# Fitting a minibinder to a bacterial transport ATPase

How can a small helical protein grip a surface where aromatic and aliphatic side chains lie among charged ones? It has to cover greasy patches while leaving nearby polar groups with partners or water. Here that surface belongs to a bacterial peptide/nickel transport system ATP-binding protein.

Target: MTGSDAPLIEVTDLVKHFGDRGFGRRRDQLVRAVDGVSLTVADGELVGLVGESGSGKTTLGQTVLRMHEPTSGAVRFRGTDLSGLSRRELTRLRPRMQYIFQDPFSALNPRLQIADAIGEPLLRHGRATRDDVRDRVREVLALCEMGPDSLDRFPHEFSGGQRQRIVIARAMALEPEFVVADEPVSALDVSIQAQIINLFSDLREQRGTAFLFISHDLGVVDHLCTRVAIMYRGVIVESGTRDQLFDDPAHPYTRELLAAVPTPDPRRRRRGERRPRREWDLPAAPGAPTWRDVPLTDLGDGHLVALPELS

Starting binder, with 71 residues: MSEAEEQIKEEHQLMEILFVLDGIPIEDLSEEQKEALKKYYKNPEFRPIIEKYFRESDDDDFAEKFRRLIR

All structures and outcomes are computed, and no binding has been measured. Each design edits the current lead, initially the starting binder.

## 1. I8F and P25Y

Binder I8 rests on target F18 and V31, and binder P25 on target R124. What effect should I8F with P25Y have?

Prediction: Little change in binding is expected, so the current lead stays. Binder F8 keeps the same partners, while Y25 also reaches target E120. The larger rings apparently fit without a net benefit.

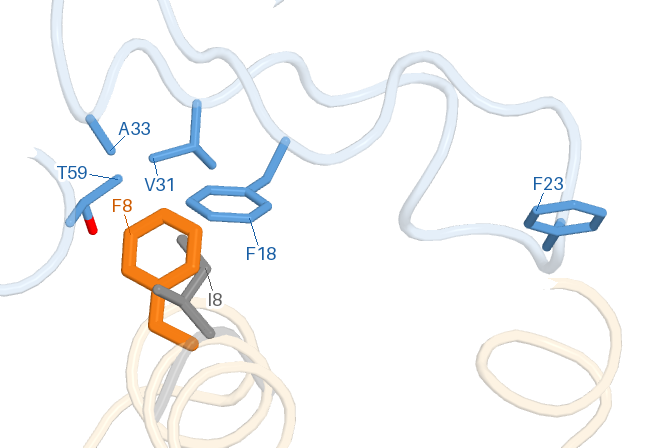
I8F beside target F18 and V31, with the old side chain gray, the new one orange and target residues blue. Throughout, dashed lines are the polar contacts of just the one model drawn; the description keeps to bonds found in a majority of the models.

## 2. Y53H

Binder Y53, in the third helix, lies against target R87. What is Y53H likely to do to binding?

Prediction: Likely very little. Binder H53 has no stable partner, suggesting that this contact is dispensable.

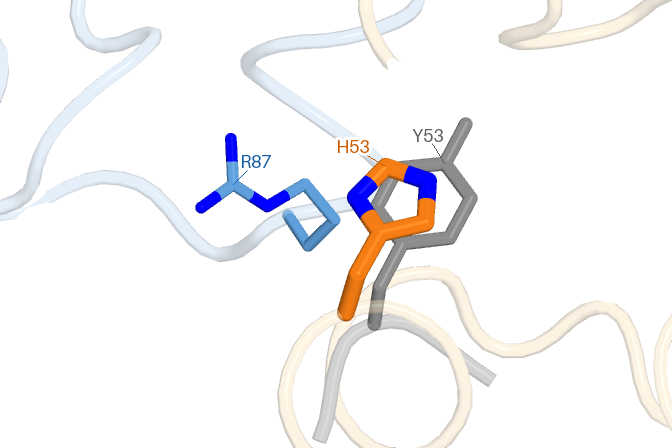
Y53H near target R87.

## 3. D22Y

Binder D22, late in the first helix, forms salt bridges with target R87 and R94. Does D22Y improve, impair or maintain binding?

Prediction: It likely impairs binding severely. The binder can no longer be placed reliably. Tyrosine probably suits these arginines poorly because it removes a negative charge and adds bulk.

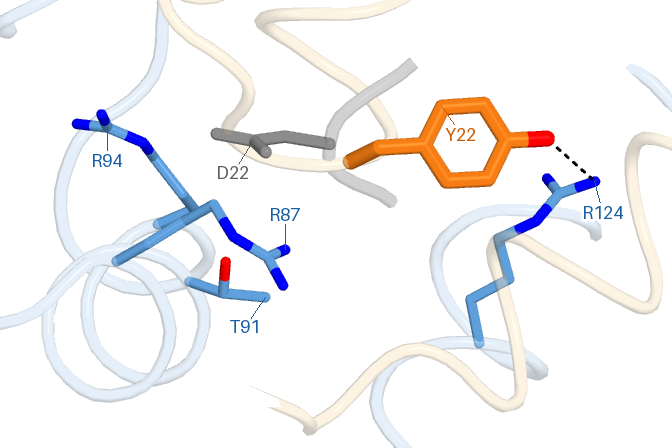
D22Y near target R87, T91 and R94.

## 4. I8P and D22F

Binder I8 covers target F18 and V31, while binder D22 pairs with target R87 and R94. Do I8P and D22F improve recognition?

Prediction: No, modelled recognition is far worse, and the binder's position is uncertain. Phenylalanine may repeat tyrosine's problem, and proline may disrupt the first helix, but their effects cannot be separated.

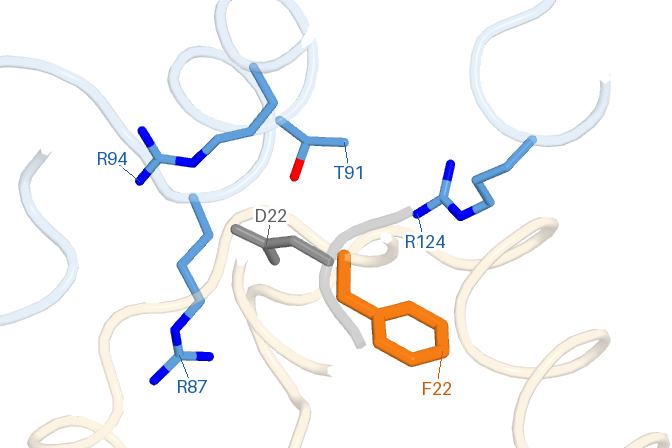
D22F near target R87, T91 and R94.

## 5. M15Y and K52F

Binder M15 touches target M67 and H68, and binder K52 forms a salt bridge with target E69. How would you characterise M15Y with K52F?

Prediction: Unfavourable, as computed binding suffers. Binder Y15 keeps both partners, but F52 has none, and binder H12 and E16 lose hydrogen bonds to target Q62 and Y99, respectively. Either the stiffer ring at 15 or the lost charge pair could be responsible.

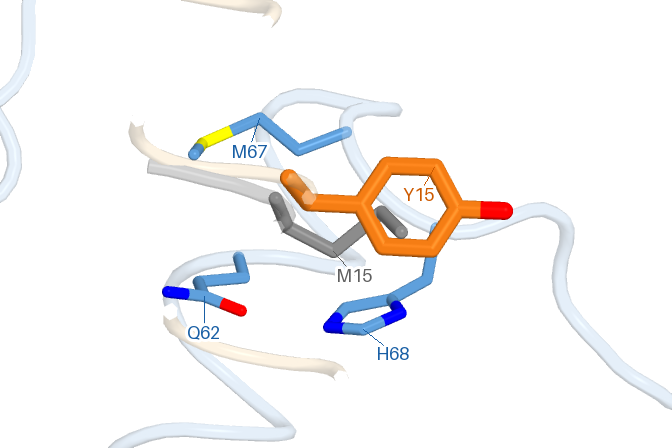
M15Y near target Q62, M67 and H68.

## 6. E3D

Near the binder's amino terminus, E3 pairs with target R26. How does E3D stack up against the current lead?

Prediction: Roughly level in modelled binding. The shorter acid loses its partner, and the binder's D22 and E31 lose salt bridges to target R87 and R111, respectively. These pairings seem to contribute little here.

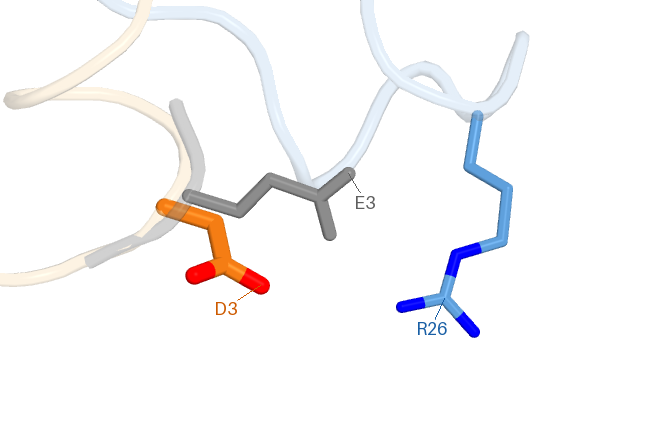
E3D near target R26.

## 7. V20Q and S57T

Binder V20 sits against target F101, while binder S57 grazes target R87. What is the expected effect of V20Q with S57T?

Prediction: Binding is expected to improve, and this design becomes the current lead. Binder Q20 still touches target F101, T57 has no lasting contact, and binder P25 gains target E120. Glutamine favors helices more than valine does, which might help, but the contacts explain little and neither edit is isolated.

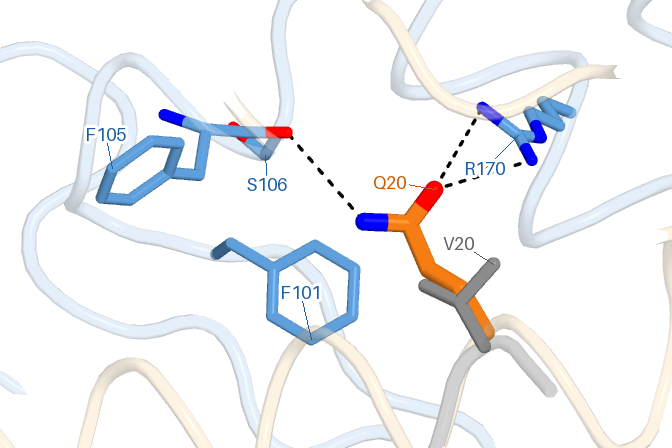
V20Q near target F101, F105 and S106.

## 8. Q20H and E27D

Binder Q20 contacts target F101, and the binder's loop residue E27 brushes target N109. What are Q20H and E27D likely to do?

Prediction: Likely diminish binding. Both positions keep their partners. Binder E31 loses its salt bridge to target R111, but design 6 tolerates that loss, so the cause is unclear.

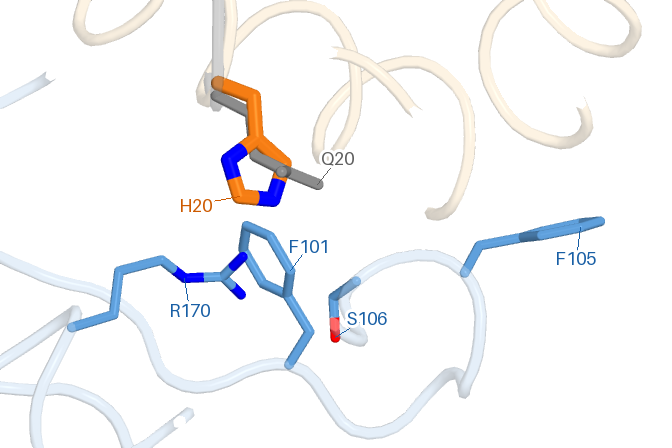
Q20H near target F101, F105 and S106.

## 9. G23F

Binder G23 ends the first helix, only skimming target E120, P121, R124 and H125. Would you estimate that G23F improves, impairs or maintains binding?

Prediction: It likely improves binding, and the design becomes the current lead. The new ring nestles among target R94, Q98, P121, H125 and L174, and binder I17 now meets target F105. Phenylalanine probably fills space that glycine leaves empty, burying nonpolar surface.

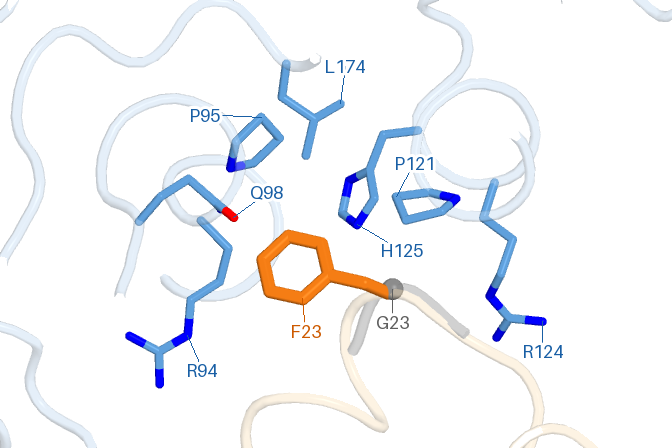
G23F among target R94, Q98, P121, H125 and L174.

## 10. Q13V

Binder Q13 leans on target F105. Does Q13V confer better recognition?

Prediction: No, computed recognition is essentially unaffected. Valine keeps that contact while binder I17 loses its own with the same ring. A greasier side chain seems to offer no advantage here.

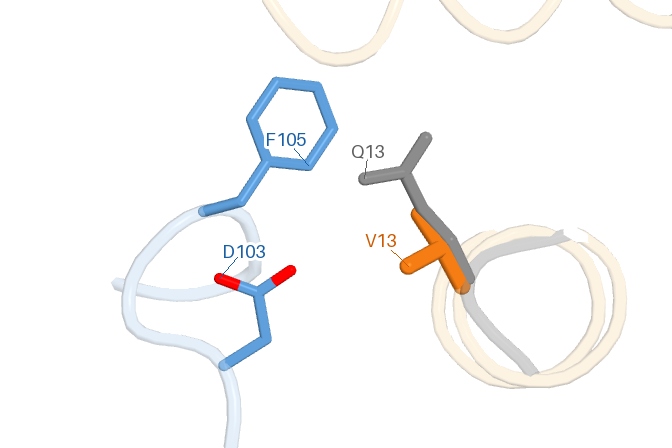
Q13V near target D103 and F105.

## 11. Q13E and E45H

Binder Q13 touches target F105, and the binder's loop residue E45 just reaches target R21. How would you describe the effect of Q13E with E45H?

Prediction: Neutral, with modelled binding about the same. Neither new side chain holds a contact, which suggests that both positions are peripheral.

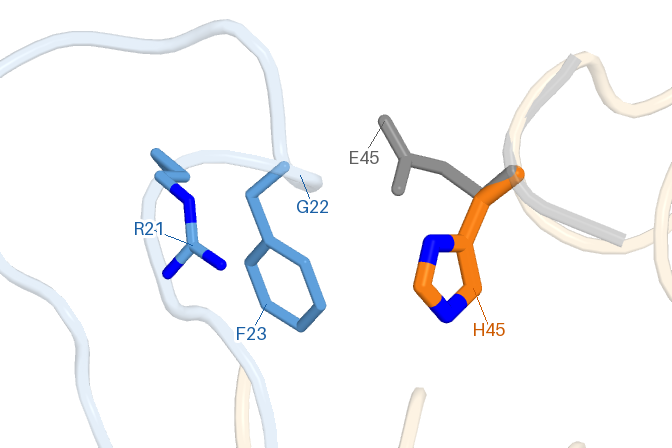
E45H near target R21, G22 and F23.

## 12. F19A

Binder F19, in the first helix, fits against target M67, R94, Y99 and F101. How does F19A compare with the current lead?

Prediction: Far behind in computed binding. Alanine retains only target M67. The binder shifts, and its H12 loses target T58 and T59. The ring probably anchors the helix in a way that a methyl group cannot.

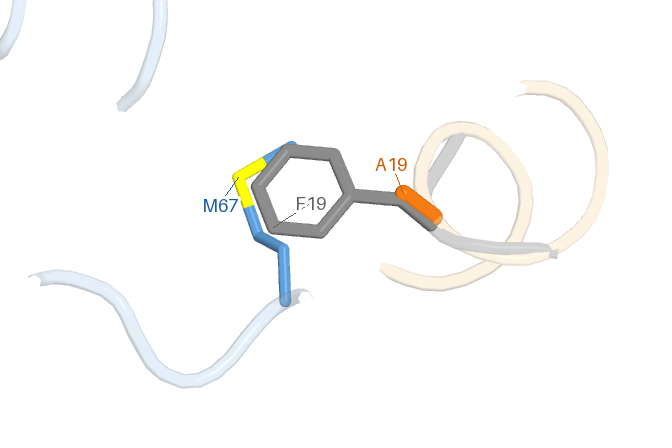
F19A near target M67, with the old binder laid onto the new pose.

## 13. S30K

Binder S30, in the loop after the first helix, lightly touches target N109 and P110. What should we expect of S30K?

Prediction: No appreciable effect on binding is expected. Lysine lies along both residues and hydrogen-bonds to the backbone of target P104 and F105. The cost of ordering and desolvating a flexible, charged side chain may cancel the gain.

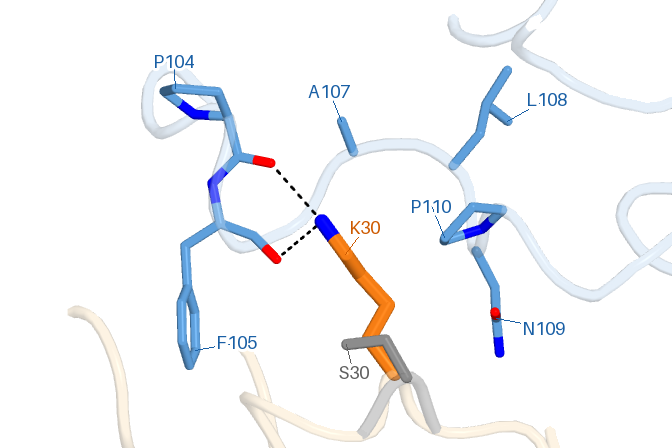
S30K near target P104, F105, N109 and P110.

## 14. F19L and E31F

Binder F19 contacts target M67, R94, Y99 and F101, while binder E31, in the second helix, lies against target R111 in a salt bridge. What are F19L and E31F likely to do?

Prediction: Likely weaken binding. Leucine loses target F101 but keeps the other partners, and binder F31 finds no stable contact. Incomplete filling at 19 would agree with the alanine result, though E31F may contribute.

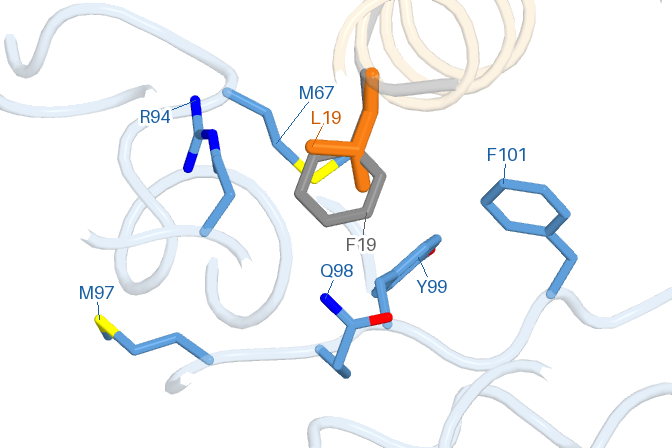
F19L near target M67, R94, Y99 and F101.

## What this target wants

The best binder is design 9, carrying V20Q, G23F and S57T. It is predicted to bind far better than the start, with a confidently modelled interface.

Final binder: MSEAEEQIKEEHQLMEILFQLDFIPIEDLSEEQKEALKKYYKNPEFRPIIEKYFRETDDDDFAEKFRRLIR

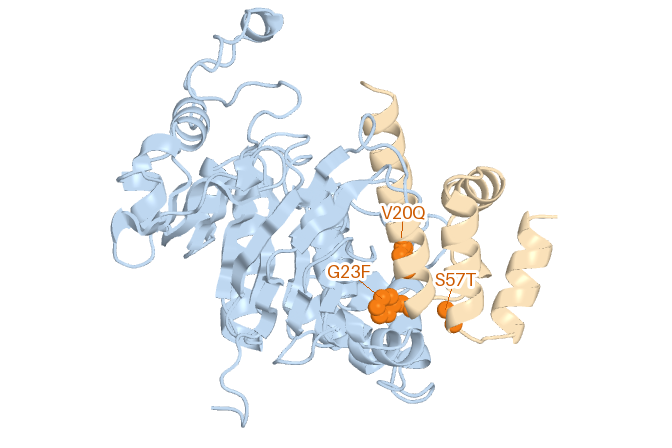
The final complex, with the target pale blue, the binder pale orange and the changed side chains as orange spheres.

The predictions favor an interface built on the binder's first helix. They call for phenylalanine at binder 19, against target M67 and Y99, and another at binder 23, beside target P121 and L174. Between them, binder 22 appears to need a small acid facing target R87 and R94.

Binder Q20 and T57 are supported only as a pair. Binder H12 and E16 supply hydrogen bonds around target Q62 but are never edited, so their importance is untested. Binder positions 3, 13, 30 and 53 tolerate the edits tried.

The predictions argue against shrinking binder F19 or putting an aromatic ring at 22, and they counsel caution over proline within the first helix. Extra contacts alone do not ensure better predicted binding: added bulk seems most useful where the target has an empty space to receive it.